# Substitutions in a nanobody designed against a tail assembly chaperone

The site on this tail assembly chaperone protein poses a mixed chemical problem. It combines strands that offer backbone hydrogen bonds, helices on which oily side chains lie among polar ones, and a flexible, acidic tail. A binder has to cover the oily surface while still satisfying any polar groups it buries.

Target sequence: MSNLSAFLHPVTAHEEKEIVISDRFRDEAGNPVPFKIRALTQEENDALIKQSTRRVKVNGQPTEQLDSVDFSRRLVVAATVEPDFKNSELCQAYGVLDPLQVPGKMLFSGEYSKLLQAINDLSGFGGAEDEVKN

Starting nanobody: QVQLQESGGGLEQPGGSLRLSCATSGVTFDPIQIGWYRQAPGKQRELVATFLISDFKIYADFVEGRFTISRDNAKNTVYLQMNGLRPEDTAVYYCHADLGYFTSDDRENYWGQGTQVTVSS

Structure prediction before any mutation:
Amino acid sequence: MSNLSAFLHPVTAHEEKEIVISDRFRDEAGNPVPFKIRALTQEENDALIKQSTRRVKVNGQPTEQLDSVDFSRRLVVAATVEPDFKNSELCQAYGVLDPLQVPGKMLFSGEYSKLLQAINDLSGFGGAEDEVKN
Amino acid sequence: QVQLQESGGGLEQPGGSLRLSCATSGVTFDPIQIGWYRQAPGKQRELVATFLISDFKIYADFVEGRFTISRDNAKNTVYLQMNGLRPEDTAVYYCHADLGYFTSDDRENYWGQGTQVTVSS
């Protein structure tokens, strides 16, 4: 009984994180505004992989290839709580209709990579490499 | 310029293990994608496991926790540890890299020559 309750009501403190991606985004007091990100469930990740997998030919060989750029865009939009990349005013500010294009127009390359890494770390996909060495 | 060389394939018994290596040259360790695909005779080449962006890992559902992708930045090498091998894992395994840029649509896909993995029945 008590063990089931733990799975019914998991602690949610590890599901969201705030991180300053860039000091270019500031509130009215001039303080950097952090991004808020969340972990994705396995079901959500599987859906993004499916949406980003394309049937192509590689040297005549039929291949189900993951489109890594499309996946990263979908991951960033899905996992970022603030800013909400689906917000219409935000899309308009960056001159796009498609939220998937907002992060790439908003962020410098290093900032984009930092955001992706933070999402990965929160979801538990990073840092568990058996043979990473310096 | 960019080269991917697989090794570590071979013949194994069901339940056995193999460790595949992909030695890279001309590739940074922050490619958009670097990892492993496989192709069995008469089938489509399919994703097995890959790093996306620096440390983000993806595994195909058929892996079922049996395979682990890892890398050693100092050796410019990506590994696939394959445990619990099954006859249906028999295929040519290919190293793959996408050296495109996150903020553009430029794509630079590279493939190795493949290494044969055979799991006897």

Every structure and effect on binding here is a computer prediction, not a measurement. Residues are numbered sequentially along each chain, without an antibody numbering scheme.

At the start, the nanobody's framework lies along the target's strands, its CDR2 loop covers a hydrophobic patch around target Phe71, and CDR1 and CDR3 meet nearby helical surface. This design is the first lead, and each mutant is built from the current lead and compared with it.

Mutant 1. With Asp55 to Asn, Phe56 to Leu and Arg107 to Leu, the binder is predicted to underperform the current lead by a wide margin. It cannot be placed reliably, so only the old contacts offer clues. In CDR2, Asp55 only grazes the target, but Phe56 lies against target Phe71, Leu75, Asn120 and Phe125. In CDR3, Arg107 forms a salt bridge with target Asp67, which leucine cannot do. Either the lost ring or the lost charge could matter.

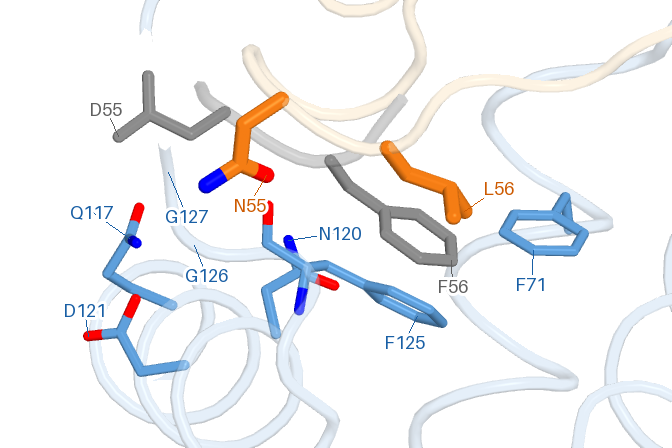
Phe56 to Leu and Asp55 to Asn near target Phe71, Asn120 and Phe125, with old side chains in gray, new ones in orange and target residues in blue. Only one of the repeated predictions is pictured each time, with dashes for its possible hydrogen bonds; the text goes by what most predictions agree on, which may be fewer bonds.

Mutant 2. Combining Phe51 to Ile, Ile58 to Asp and Ser104 to Thr greatly weakens predicted affinity and leaves the binding position uncertain. Neither Phe51 nor Ser104 has a stable contact with the target, whereas CDR2's Ile58 rests on target Ile49 and Phe71. Burying a carboxylate there would cost it its surrounding water, making Asp58 a likely, though unproven, culprit.

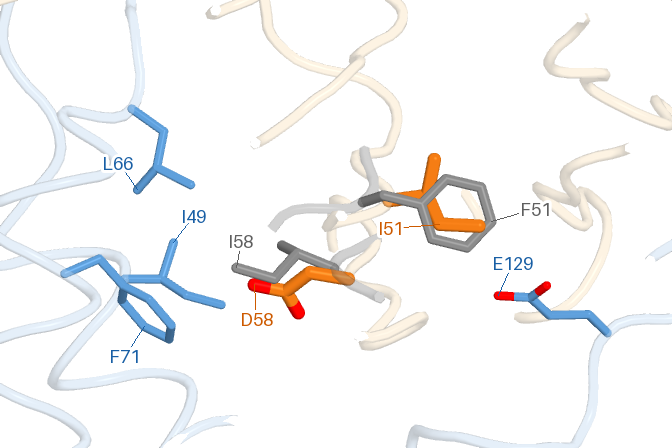
Ile58 to Asp and Phe51 to Ile, laid onto the lead's pose, with target Ile49, Leu66 and Phe71.

Mutant 3. Thr50 to Ser, Tyr101 to Asp and Thr103 to Ser together seem inconsequential for predicted binding. Position 50 in CDR2 gives up a faint contact with target Leu66, and position 101 in CDR3 skims target Val69 before and after. Ser103 gains a hydrogen bond to target Ser109, while the binder's Gln33 loses one to the backbone of target Leu66. These changes may cancel, and the lead stays.

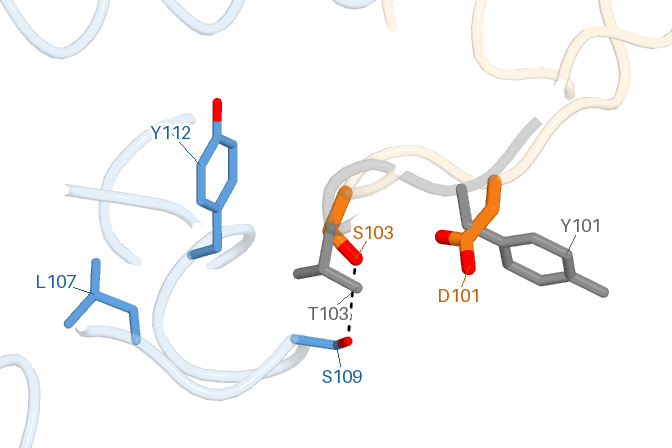
Thr103 to Ser and Tyr101 to Asp, with target Leu107, Ser109 and Tyr112.

Mutant 4. The expected effect of Ser54 to Phe, Lys57 to Thr and Ile58 to Thr, all in CDR2, is strongly detrimental. No dependable complex emerges. In the lead, Ser54 makes no lasting contact and Lys57 brushes the target's tail, including Glu129. The mutant adds bulk, removes a positive charge near that acidic stretch, and puts a hydroxyl where Ile58 meets target Ile49 and Phe71. Any of these might contribute.

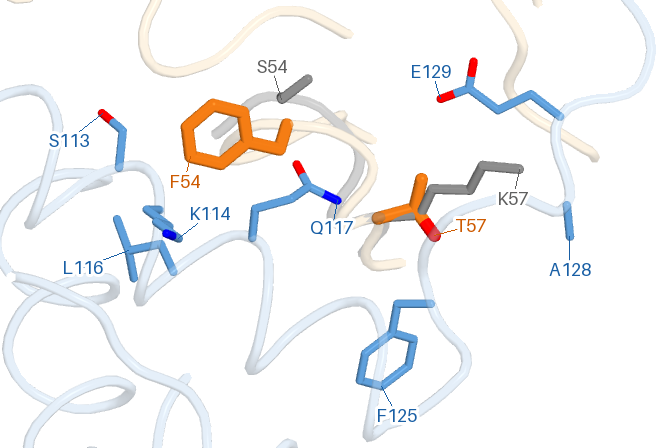
Ser54 to Phe and Lys57 to Thr, laid onto the lead's pose, with target Leu116, Gln117, Phe125 and Glu129.

Mutant 5. Thr103 to Trp, placed alone in the current lead, leaves predicted binding about where it was. The threonine in CDR3 makes no regular contact, while the much larger indole reaches target Ser109. Leaning on a small polar residue may bury too little oily surface to help. The lead is unchanged.

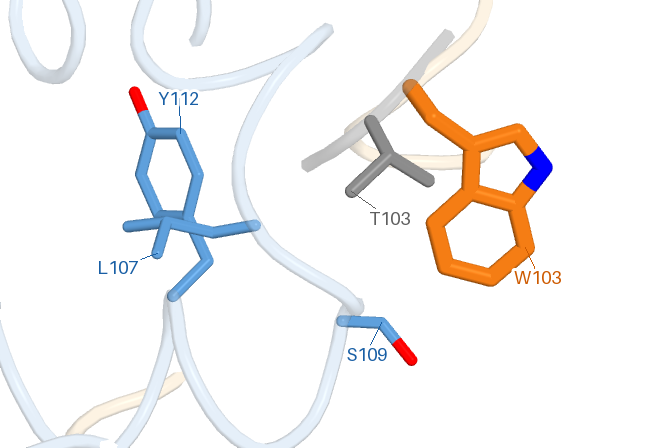
Thr103 to Trp, with target Leu107, Ser109 and Tyr112.

Mutant 6. Scoring of Ile53 to Gln with Phe56 to Ser places predicted binding far below that of the current lead. The mutant finds no convincing position on the target. Ile53 only grazes target Leu116, but Phe56 covers target Phe71, Leu75 and Phe125. Serine is short and polar and would probably leave that patch uncovered, although both CDR2 substitutions remove hydrophobic surface.

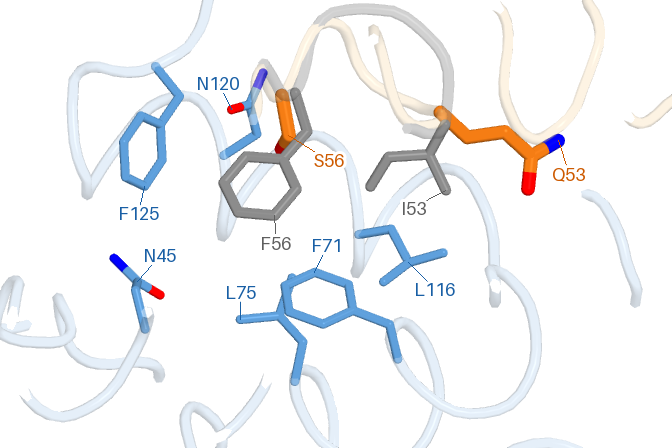
Ile53 to Gln and Phe56 to Ser, laid onto the lead's pose, with target Phe71, Leu75, Leu116 and Phe125.

Mutant 7. With Ile32 to Leu and Thr103 to Trp, the binder is predicted to outperform the current lead. In CDR1, position 32 trades contact with target Ser68 for the more hydrophobic Val69. Trp103 now lies against target Gly104 and Tyr112, where a flat ring can find broad contact. Since tryptophan alone made no difference, Leu32 appears to contribute, either directly or by helping the ring settle. Both are carried forward.

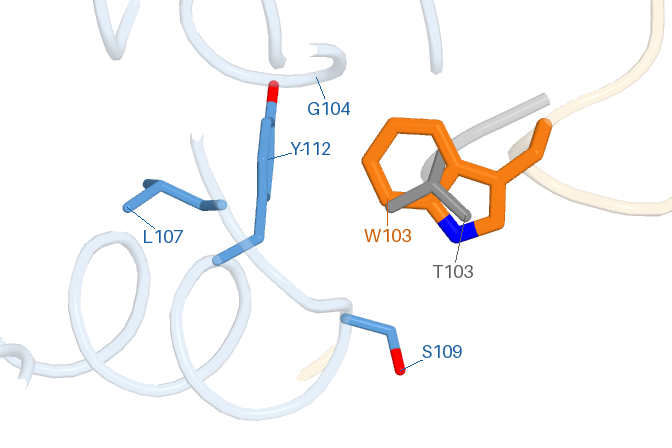
Thr103 to Trp, with target Gly104, Ser109 and Tyr112.

Mutant 8. The CDR2 set of Leu52 to Val, Ser54 to Asp and Phe56 to Leu sharply weakens predicted affinity. No reliable arrangement of the complex is found. In the lead, Leu52 touches target Ser68 and Phe71, and Phe56 touches target Phe71, Leu75 and Asn120. Shrinking both could loosen the fit around Phe71, while Asp54 brings a charge near target Leu116. Leu56 has now appeared in two poor mutants, but never alone.

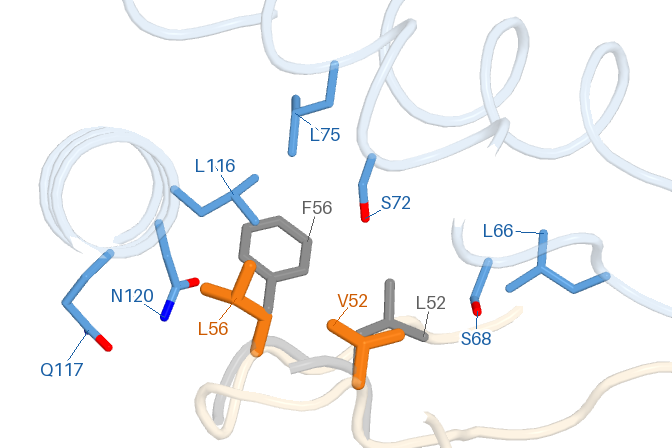
Phe56 to Leu and Leu52 to Val, laid onto the lead's pose, with target Ser68, Leu75 and Asn120.

Mutant 9. Asp55 to Asn, placed alone in the current lead, seems favorable to predicted binding. Both side chains merely brush target Asn120, so the contacts do not explain the gain. Asparagine keeps the shape but drops the negative charge, which may ease repulsion from the target's acidic tail. Asn55 joins the lead. Its presence in mutant 1 shows how a useful substitution can be hidden by its companions.

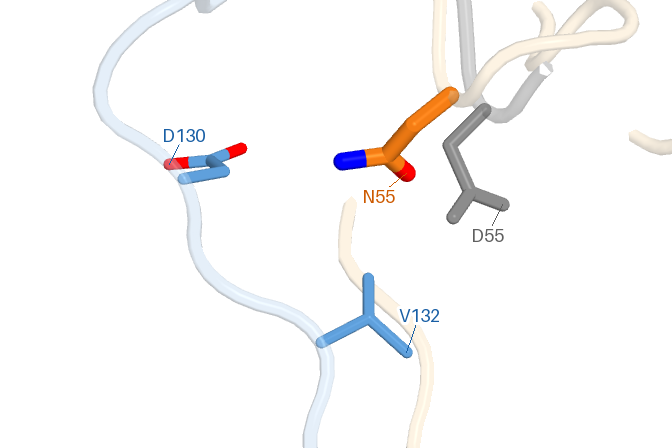
Asp55 to Asn, with target Asp130 and Val132.

Mutant 10. The expected effect of Leu52 to Ile, Phe56 to Ile and Phe102 to Tyr is beneficial. Ile52 keeps the contacts with target Ser68 and Phe71. Ile56 leaves target Phe71 and Leu75 for Leu116 and Phe125, staying beside Asn120, so this position can do without a ring. In CDR3, Tyr102 retains contact with target Val69, Ser72 and Tyr112 and adds a hydrogen bond to Tyr112. The binder's Asn109 also regains a hydrogen bond to target Gln65. No single substitution can take the credit, and all three enter the lead.

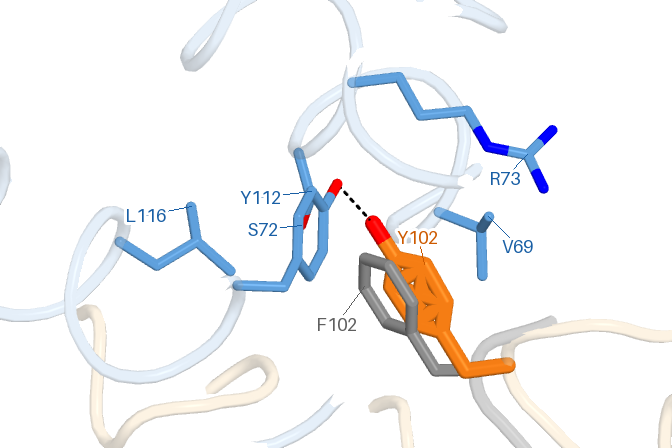
Phe102 to Tyr, with target Val69, Ser72 and Tyr112.

Mutant 11. Leu32 to Asp, Ile58 to Asp and Tyr59 to Asn together shift predicted binding very unfavorably. Where the mutant would sit is unclear. In the lead, Leu32 covers target Val69, Ile58 nestles among target Ile49, Leu66 and Phe71, and Tyr59 touches only lightly. Putting carboxylates at two hydrophobic contacts is the likely problem, and the result echoes mutant 2.

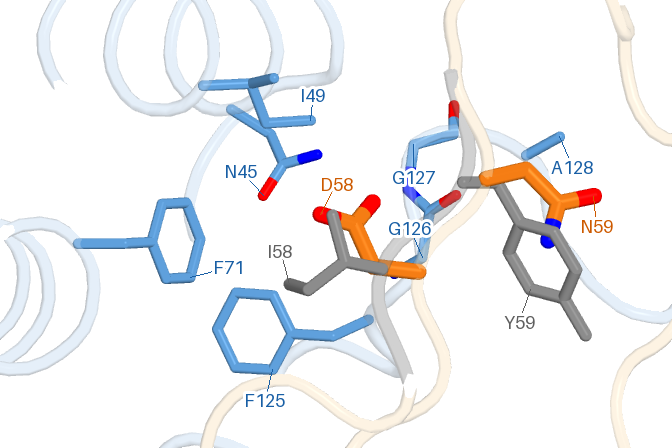
Ile58 to Asp and Tyr59 to Asn, laid onto the lead's pose, with target Ile49, Phe71 and Phe125.

Mutant 12. Scoring of Gln33 to Asn, Thr50 to Trp and Ser54 to Ile puts predicted binding far below the current lead's. The shorter Asn33 in CDR1 loses the hydrogen bond to the backbone of target Leu66. Trp50 presses against that leucine, and position 54 loses its contact with target Leu116. The binder shifts, pulling its Leu32 off target Val69 and bringing its Asp98 near target Asp67. Crowding and like-charge repulsion may outweigh the contacts gained.

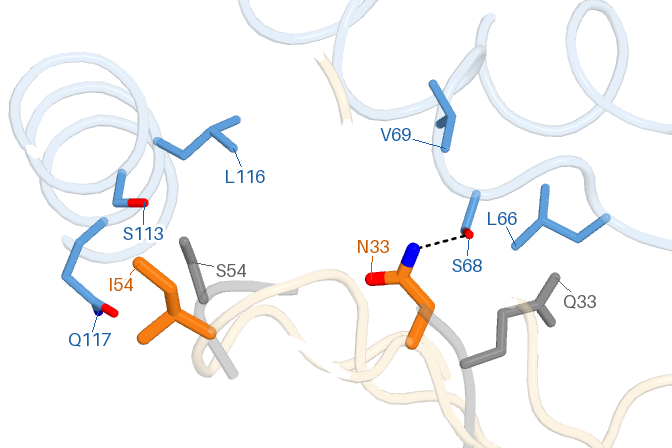
Ser54 to Ile and Gln33 to Asn, with target Leu66, Ser68, Ser113 and Gln117.

Mutant 13. With Leu32 to Met, Ile56 to Gln and Trp103 to Leu, the binder is predicted to underperform the current lead. Met32 still reaches target Val69, but the backbone hydrogen bond to target Ser68 goes. Gln56 hydrogen-bonds to target Asn45 while giving up target Leu116 and Asn120. Leu103 keeps target Tyr112 and swaps Gly104 for Ser109, and the binder's Tyr102 leaves target Val69 and Ser72. The new contacts apparently do not repay these losses.

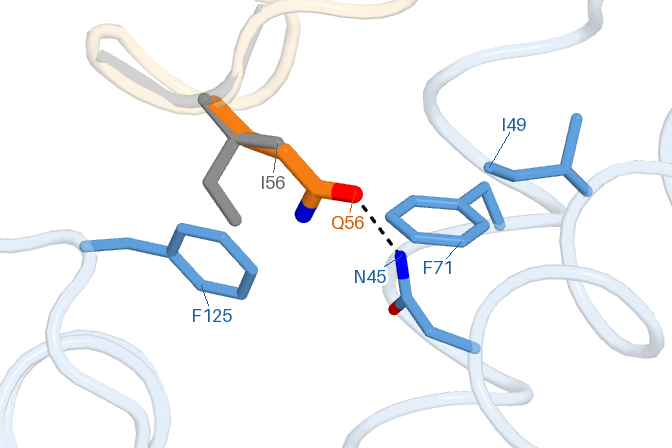
Ile56 to Gln, with the old binder laid onto the new pose, near target Asn45, Ile49 and Phe125.

Mutant 14. Combining Ile52 to Leu, Ile56 to Val and Tyr59 to His greatly weakens predicted affinity. Leu52, present in earlier leads, keeps its position's contacts and adds target Leu66. The shorter Val56 no longer reaches target Phe125. His59 loses a faint contact with target Asp130, and the binder's Lys57 loses its salt bridge to that residue. A looser hold on the tail may be responsible, though the drop is large for such modest changes.

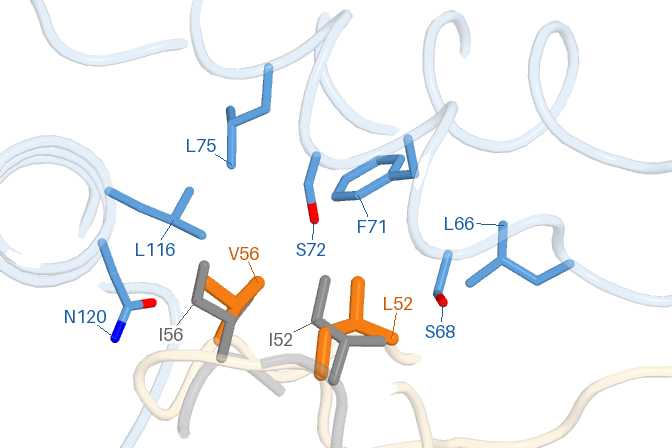
Ile52 to Leu and Ile56 to Val, with target Leu66, Phe71, Leu116 and Asn120.

Mutant 15. Ile56 to Asn, placed alone in the current lead, seems unfavorable to predicted binding. The amide hydrogen-bonds to target Asn120 and still touches target Phe125, but loses target Leu116. The binder's Arg107 even regains its salt bridge to target Asp67. This single substitution suggests that hydrophobic contact at position 56 is worth more than the added polar bonds.

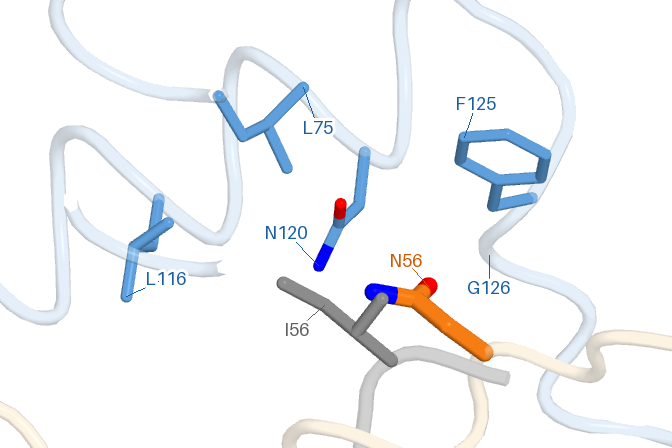
Ile56 to Asn, with target Leu116, Asn120 and Phe125.

Mutant 16. The expected effect of Ile58 to Val with Tyr59 to Phe is detrimental. The binder's Val58 keeps target Ile49 and Leu66 but no longer reaches Phe71, and Phe59 lacks the tyrosine's light contacts with target Ile49 and Asp130. The binder shifts, and its Leu32 loses target Val69 and the backbone hydrogen bond to target Ser68. Removing just a methyl and a hydroxyl appears enough to unsettle the fit.

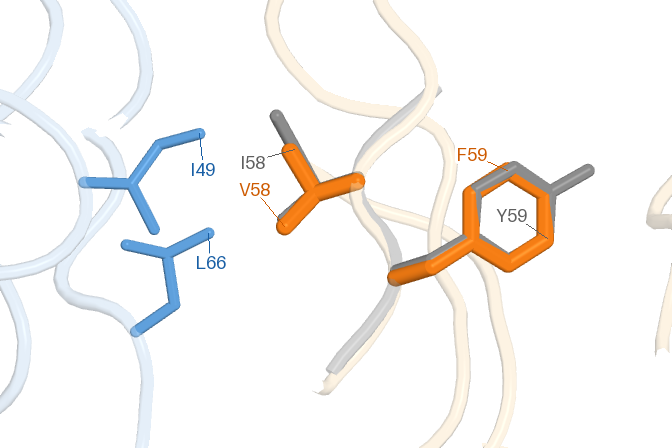
Ile58 to Val and Tyr59 to Phe, with the old binder laid onto the new pose, near target Ile49 and Leu66.

The best design overall is mutant 10, which carries Leu32, Ile52, Asn55, Ile56, Tyr102 and Trp103. It is predicted to bind far better than the starting nanobody, and its interface is modelled with confidence.

Final nanobody: QVQLQESGGGLEQPGGSLRLSCATSGVTFDPLQIGWYRQAPGKQRELVATFIISNIKIYADFVEGRFTISRDNAKNTVYLQMNGLRPEDTAVYYCHADLGYYWSDDRENYWGQGTQVTVSS

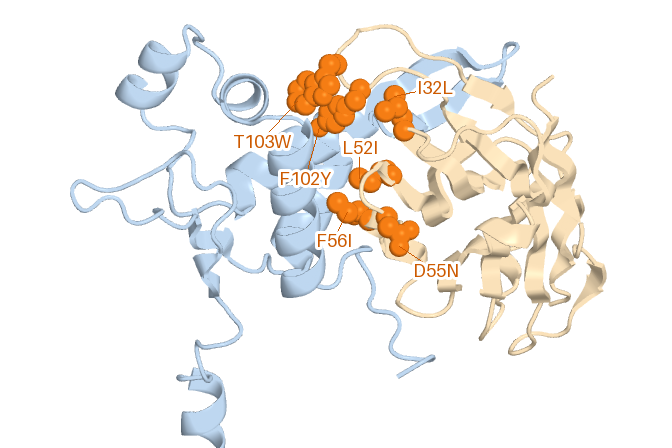
The whole final complex, with the target in pale blue, the binder in pale orange and side chains that differ from the start as orange spheres.

For this target, the predictions favor a hydrophobic CDR2. Isoleucines at binder positions 52, 56 and 58 together cover target Ile49, Leu66, Phe71, Leu116 and Phe125, with the clearest evidence at position 56. Near the acidic tail, neutral asparagine is preferred to aspartate at position 55, and Lys57 pairs with target Asp130. The favored design also sets Leu32 against target Val69 and the aromatic Tyr102 and Trp103 against target Tyr112.

The polar part of the interface comes from Gln33 and the framework's Tyr37, Gln39 and Arg45, which hydrogen-bond along the target's strand from Gln61 to Leu66. These framework residues were never varied, so their importance is inferred from the structure alone.

The predictions discourage polar side chains at position 56 and, on evidence from combined substitutions, polar or shorter ones at 58, a shortened 56, acid at 32, and added bulk at 50 or 54. Above all, they favor keeping the oily patch well covered over trading that coverage for another hydrogen bond.